# A nanobody against Cop9 complex subunit 7a

The target was subunit 7a of the Cop9 complex from jute, Corchorus olitorius, possibly just one domain of it.

Target sequence: MDIEQKQAEWIDHFTKQASAQKGSALAPVIVEATSHPSLFAFSEILAVPAVAELEGTENSMYLEVLRLFAHGTWSDYKSKSDYQ

Starting nanobody: QVQLVESGGGLVQPGGSLRLSCAASGSIFRLLAMGWYRQAPGKQRELVAHIRGNGNKRYADSVKGRFTISRDNAKNTVYLQMNSLKPEDTAVYYCNEVTLVYLSSSTSNVRLYLSWGQGTQVTVSS

The two are predicted to dock like this:
Amino acid sequence: MDIEQKQAEWIDHFTKQASAQKGSALAPVIVEATSHPSLFAFSEILAVPAVAELEGTENSMYLEVLRLFAHGTWSDYKSKSDYQ
Amino acid sequence: QVQLVESGGGLVQPGGSLRLSCAASGSIFRLLAMGWYRQAPGKQRELVAHIRGNGNKRYADSVKGRFTISRDNAKNTVYLQMNSLKPEDTAVYYCNEVTLVYLSSSTSNVRLYLSWGQGTQVTVSS
Repeated sequence: MDIEQKQAEWIDHFTKQASAQKGSALAPVIVEATSHPSLFAFSEILAVPAVAELEGTENSMYLEVLRLFAHGTWSDYKSKSDYQ
Repeated sequence: QVQLVESGGGLVQPGGSLRLSCAASGSIFRLLAMGWYRQAPGKQRELVAHIRGNGNKRYADSVKGRFTISRDNAKNTVYLQMNSLKPEDTAVYYCNEVTLVYLSSSTSNVRLYLSWGQGTQVTVSS
């Protein structure tokens, strides 16, 4: 079995699902992806335009979660330089 | 609401070991991921280790072979075993979690929560 091919199929599946949704309708897609037992790469889903549009909305927490899963580094929207 | 309680930080000599614990309390339906991040003065917070419910683990290159993340699903607790500590490991260590909460009996009415602890100081100095 080709693990890389299966990962690509899951990535394609979730990016297509995310591309077909907007706003709060993205929540089930992101929940399924982040809870998926065999999905390990999240950069492609993060790049979907509809996902990027969550920034600054009531659903921005889902975007934050995807960033955490995709990069393994904390993307801090609260820059410490902003406290001045 | 989920609350995170870190423990196990402190002062240790180079080459020493510490074990950090992070326990989640409150009403948690499903814990999707837990992790440890650290921030040294004047630096950005960086990944140390991350573990998902599916067993996927990731480590920063600077800690591979020295640090081990593990979880006890029954206790909703994540641990970070830190061995062969170096002065460069000095930082405030934060745990985090991603949790799934069902808002009603409908499986389509769910919310993800991202929670951070208050941090625990680790100091590696002779």

The site combined a hydrophobic helical face, including Val31, Tyr62, Val65, Leu68 and Phe69, with a loop offering backbone hydrogen bonds around His36 and Leu39. The nanobody's third binding loop, CDR3, lay on the helices, while CDR2 reached the target's loop. Numbering runs sequentially along each chain, without an antibody scheme.

All structures and binding effects were computed, not measured, and may be mistaken. A script made each variant from the incumbent, the best design so far.

## CDR2 and CDR3 across the site

With R52P + L112V, binding was expected to fall far below the incumbent's. The binder's Arg52 had hydrogen-bonded to the target backbone at Thr34, His36 and Leu39, while its Leu112 rested on the helices. No reliable pose emerged. Proline cannot donate those bonds, a plausible cause, although the shorter valine may have contributed.

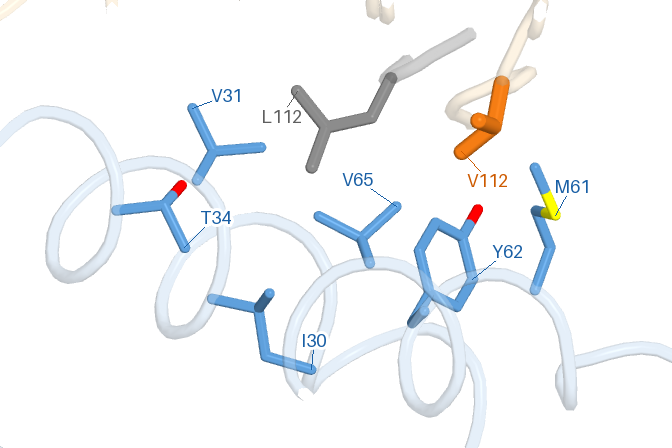
L112V near target Val31, Tyr62 and Val65, with the old side chain gray, the new one orange and target residues blue. The close-ups each come from a single predicted structure, whose polar contacts are dashed; the text follows the consensus of the predictions, so the two can differ.

The N96R + L112Y variant underperformed the incumbent in predicted binding. The binder's Asn96 had only grazed target Leu68, whereas its Leu112 had met target Val31, Tyr62 and Val65. The complex became uncertain, perhaps because a charge or hydroxyl was hard to accommodate on this greasy surface.

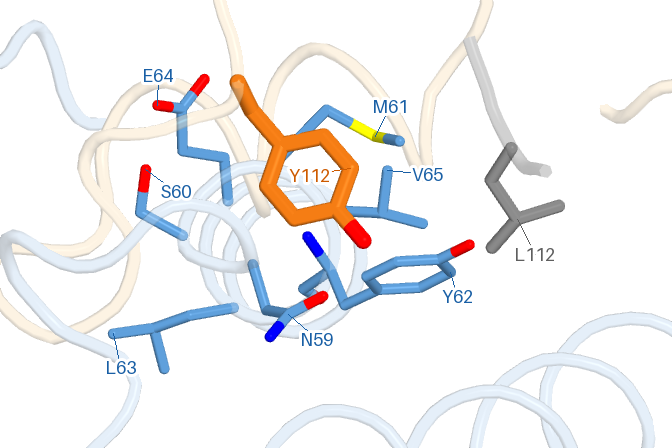
L112Y, overlaid on the incumbent's pose, near target Met61, Tyr62 and Val65.

Within the binder, L112P + Y113G sharply decreased predicted affinity. The substitutions replaced the helix-facing leucine and a tyrosine that brushed target Met61, and left no dependable pose. Rigid proline beside flexible glycine may have reshaped CDR3.

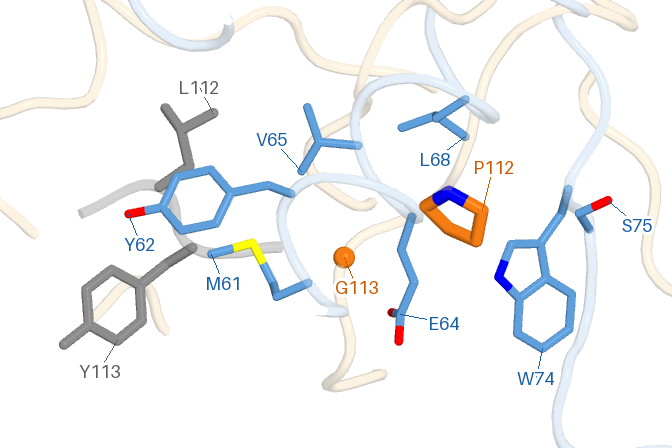
L112P + Y113G, overlaid on the incumbent's pose, near target Met61, Tyr62 and Val65.

Binding was computed for N56G, which hurt it. The binder's Asn56 had leaned on target Phe40, and without that side chain the nanobody could not be placed confidently. Lost packing or a looser CDR2 backbone could have been responsible.

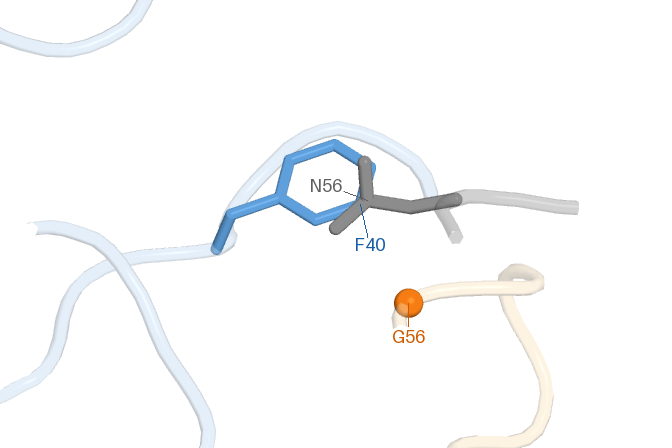
N56G beside target Phe40.

Between R52E + L100R and the incumbent, the predicted advantage went to the incumbent. Glutamate could not replace binder Arg52 as a donor to backbone carbonyls, and the new arginine put a charge where binder Leu100 had covered target Val31. Either might explain the unsettled pose.

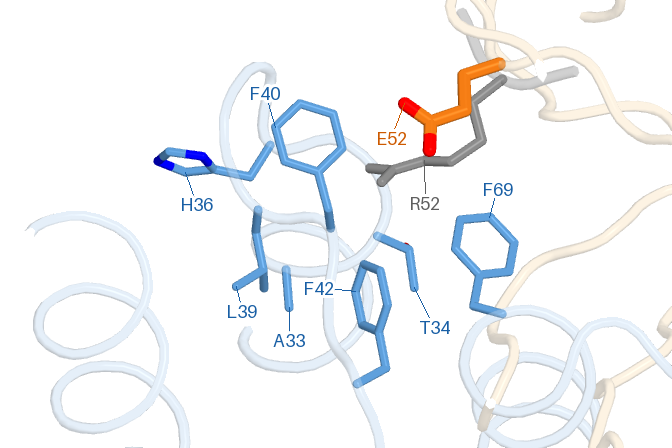
R52E, overlaid on the incumbent's pose, near target Thr34, His36 and Leu39.

Modelled with the target, L112F + Y113V + L114S seemed a much weaker binder. The replaced leucines had covered target Val31, Tyr62, Val65 and Leu68, and the tyrosine had skimmed Met61. With neighbors changed together and no trustworthy pose, no single substitution could be blamed.

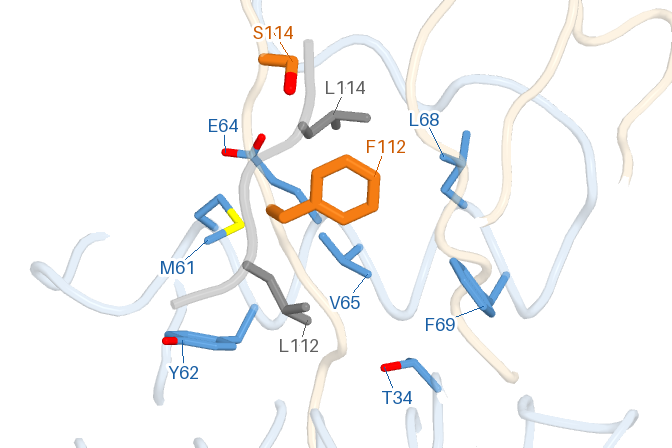
L112F + L114S, overlaid on the incumbent's pose, near target Tyr62, Val65 and Leu68.

## The helical face

With K57T + L112F, binding was expected to increase, and this variant became the incumbent. The binder's Phe112 kept leucine's partners and also reached target Met61, suggesting that the ring filled the hydrophobic surface better. Binder position 57 made no lasting contact before or after, although its contribution was not separated.

The pose also shifted. Binder Arg30 gained a hydrogen bond to target Ser35 and binder His50 met target Phe69, while binder Leu32 left target Thr34 and Ser35.

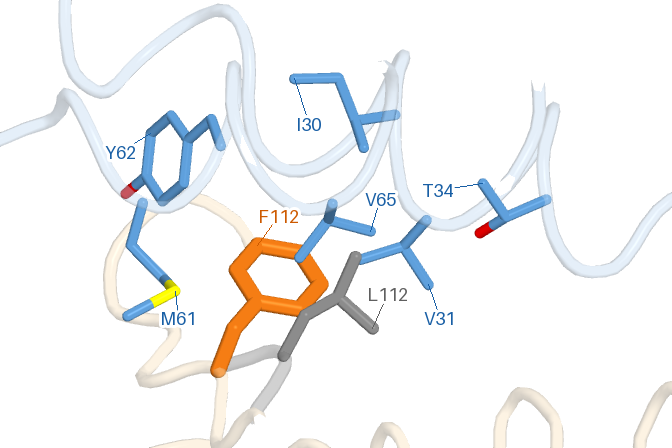
L112F among target Val31, Met61, Tyr62 and Val65.

The L114I variant outperformed the incumbent in predicted binding and was carried forward. The binder's Leu114 had touched target Met61 and Leu68, and isoleucine added Glu64 and Val65. Elsewhere, binder Leu32 gained target Phe69, while binder Leu47 lost target Gly72. Since leucine and isoleucine are isomers, the benefit probably came from shape, with branching nearer the backbone suiting this helix.

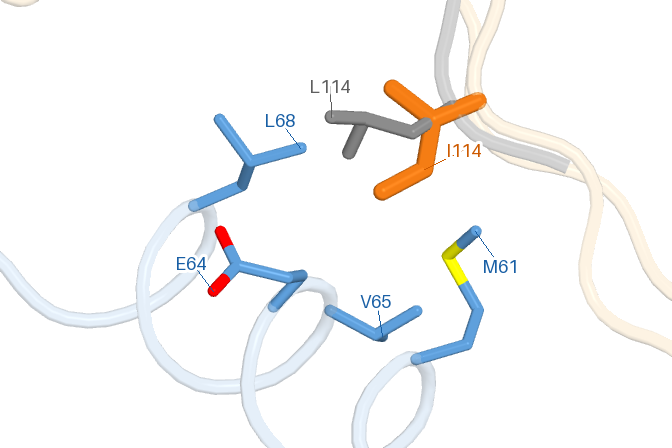
L114I beside target Met61, Glu64, Val65 and Leu68.

## The target's loop and Phe69

Within the binder, N54F + N56A left predicted affinity about the same, and the incumbent stayed. The binder's Phe54 lay against target Ser35, His36 and Pro37, which asparagine had scarcely reached. Its Ala56, however, gave up a hydrogen bond to the target's Pro37 backbone and contact with Phe40. Gain and loss may have cancelled.

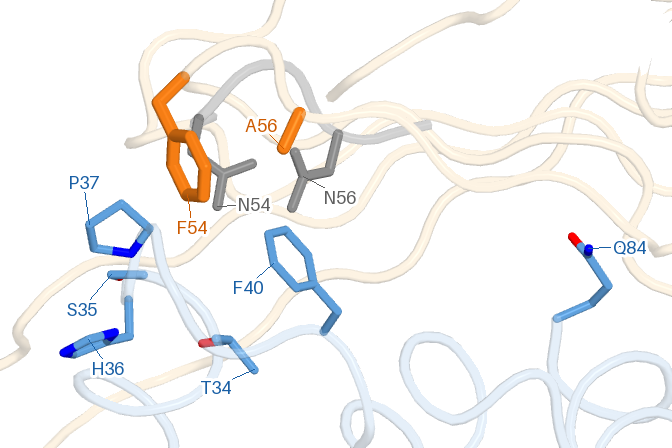
N54F + N56A near target Ser35, His36, Pro37 and Phe40.

Binding was computed for L32T + G55T, which hurt it badly. The binder's Leu32 had rested on target Phe69, while its Gly55 had no regular partner. No convincing pose was found. Threonine may have been too small and polar at the first position, or unable to adopt glycine's backbone angles at the second.

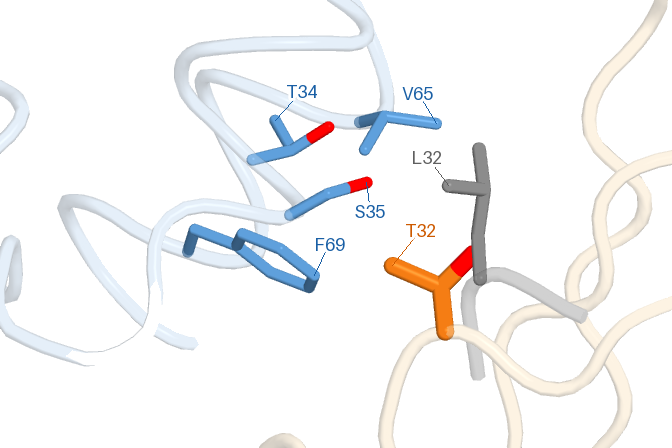
L32T near target Thr34, Ser35 and Phe69.

Between H50N + R58V + L100I and the incumbent, the prediction favored the incumbent. Binder Asn50 lost histidine's contact with target Phe69. Binder Val58 touched target Phe40 and His71 but could not keep arginine's hydrogen bond to the Phe69 backbone, and binder Ile100 simply retained target Val31. The binder's Arg52 also lost its bonds to target Thr34 and His36, suggesting a weakened polar network across CDR2.

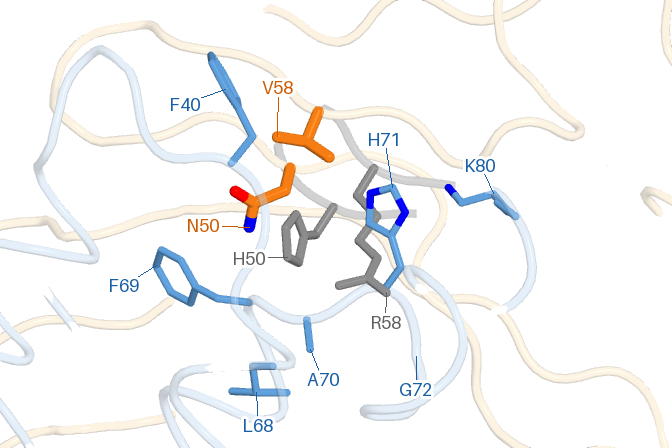
H50N + R58V near target Phe40, Phe69 and His71.

## The helices and the rim of the site

Modelled in the complex, S108Y + F112W appeared to bind far more weakly. Binder Tyr108 settled on target Ala25 and Pro28, which serine had only skimmed, and binder Trp112 extended phenylalanine's reach to target Ala27, Ile30 and Met61. Yet the binder's framework Tyr37 lost its hydrogen bond to the target's Leu68 backbone. The added bulk may have disturbed the seating even as it broadened contact.

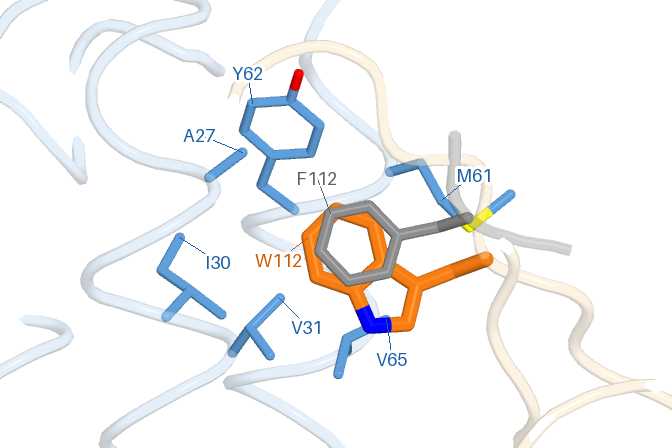
F112W among target Ala27, Ile30, Val31, Met61 and Tyr62.

With T57V + Y102K, binding was expected to drop steeply. Binder Val57 brushed target Asp82, where threonine had made no stable contact, and binder Lys102 lost tyrosine's faint touch on target Val31. Elsewhere, binder Arg58 gained a salt bridge to target Asp82, while the binder's Leu32, Tyr37 and Thr107 each lost an interaction. These mixed changes did not readily explain so large a decline.

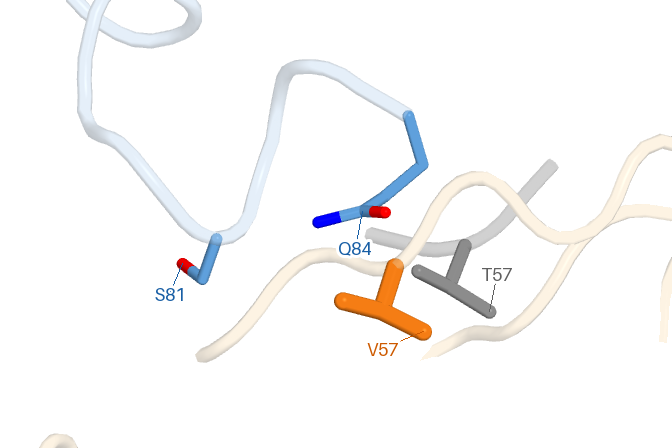
T57V near target Ser81 and Gln84.

The Y59F + S108L + I114Y variant fell far short of the incumbent in predicted binding. The binder's Tyr59 and Ser108 had made little or no contact, whereas its Ile114 had fitted against target Met61, Glu64, Val65 and Leu68. Crowding by tyrosine there was plausible, but no credible pose was available to show it.

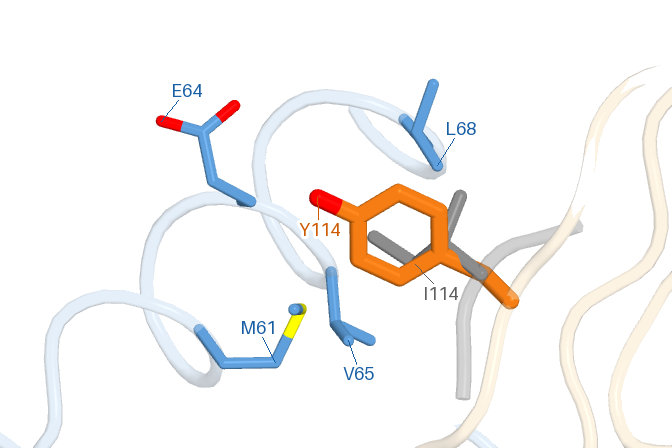
I114Y, overlaid on the incumbent's pose, beside target Met61, Glu64, Val65 and Leu68.

Within the binder, L32F + R52K + S108T greatly decreased computed affinity. In a shifted pose, binder Phe32 added target Thr34, and binder Thr108 made closer contact with target Ser24, Ala25 and Pro28. Binder Lys52 kept the bonds to target Thr34 and His36, but lost the one to Leu39 and the packing against Phe42 and Phe69. Lysine's amine probably could not reproduce arginine's broad, flat donor group, although that substitution was not isolated.

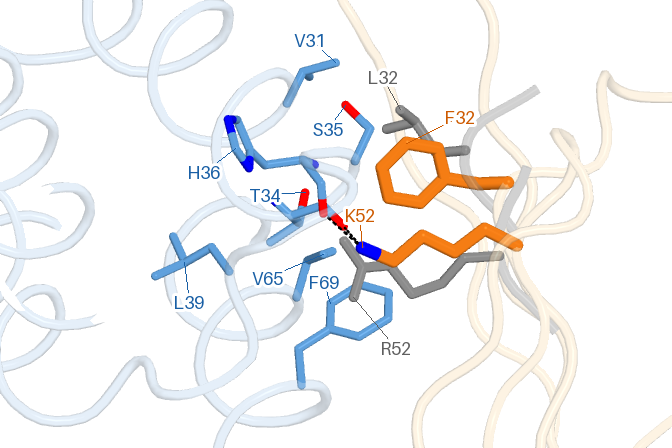
L32F + R52K near target Thr34, His36, Leu39 and Phe69.

Binding was modelled for R30N + N56Y + F112V, which weakened it. As the pose moved, binder Asn30 lost arginine's hydrogen bond to target Ser35. Binder Tyr56 kept target Phe40 but not the bond to Pro37, and binder Val112 no longer reached target Val31. Any of these losses could have mattered.

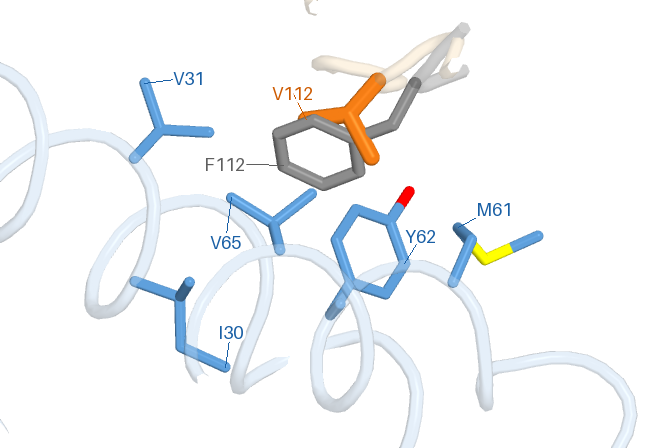
F112V near target Val31, Tyr62 and Val65.

## The tip of CDR2

Between N54F + N56A + R111E and the incumbent, the predicted advantage went to the variant, which was carried forward. Binder Phe54 again covered target Ser35, His36 and Pro37, while binder Ala56 traded target Pro37 and Phe40 for Tyr83. The binder's Arg52 gained a bond to the target's Ala33 backbone, and its Phe112 reached target Ile30.

Because N54F + N56A had only tied with the same incumbent, R111E made the difference in this background. Binder position 111 had no persistent contact as either residue, so the effect was presumably indirect, through charge or loop conformation.

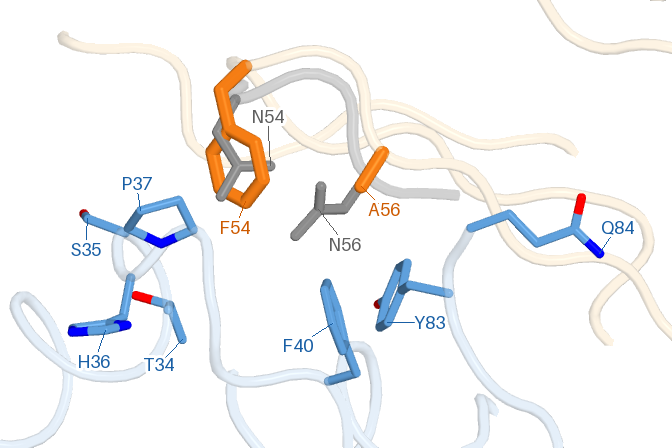
N54F + N56A near target Ser35, His36, Pro37 and Tyr83.

Modelled with the target, F54I + A56V + V98R seemed a far weaker binder. The binder's Phe54 had covered the target's loop, its Ala56 had met target Tyr83, and its Val98 had sat on target Val65. The new pose was unreliable. Burying arginine against the hydrophobic helix may have been costly, as may placing β-branched residues in the CDR2 turn.

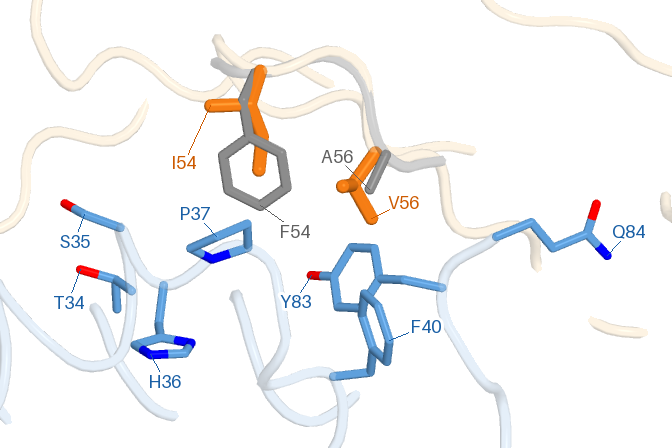
F54I + A56V, overlaid on the incumbent's pose, near target His36, Pro37 and Tyr83.

## The whole interface

The best design carried N54F + N56A + K57T + R111E + L112F + L114I. It was predicted to bind far better than the starting nanobody, with a confidently modelled interface.

Final sequence: QVQLVESGGGLVQPGGSLRLSCAASGSIFRLLAMGWYRQAPGKQRELVAHIRGFGATRYADSVKGRFTISRDNAKNTVYLQMNSLKPEDTAVYYCNEVTLVYLSSSTSNVEFYISWGQGTQVTVSS

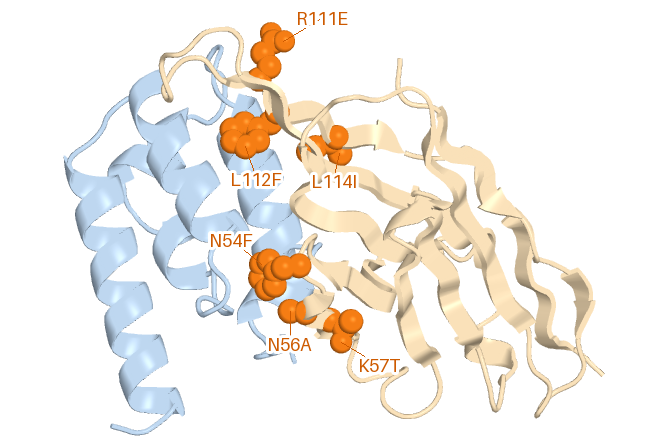
The final complex, with the target pale blue, the binder pale orange and side chains differing from the start as orange spheres.

On the target's helices, the predictions favored hydrophobic side chains of fitted size: binder Phe112 and Ile114, alongside the original Val98 and Leu100. The evidence was cleanest for Ile114, which was tested alone. At the target's loop and around its Phe69, they favored keeping binder Arg52 and Arg58 as donors to backbone carbonyls, supported by the binder's Arg30, Leu32 and His50. An aromatic ring at binder position 54 with alanine at 56 came out ahead only when accompanied by Glu111.

The predictions disfavored glycine at binder position 56. They also disfavored variants that replaced binder Arg52, put arginine against the hydrophobic face, carried valine, proline, tyrosine or tryptophan at binder position 112, or had serine or tyrosine at 114, although those substitutions always came with others. Overall, they favored a close hydrophobic fit with the hydrogen bonds to the target's backbone preserved, rather than extra bulk.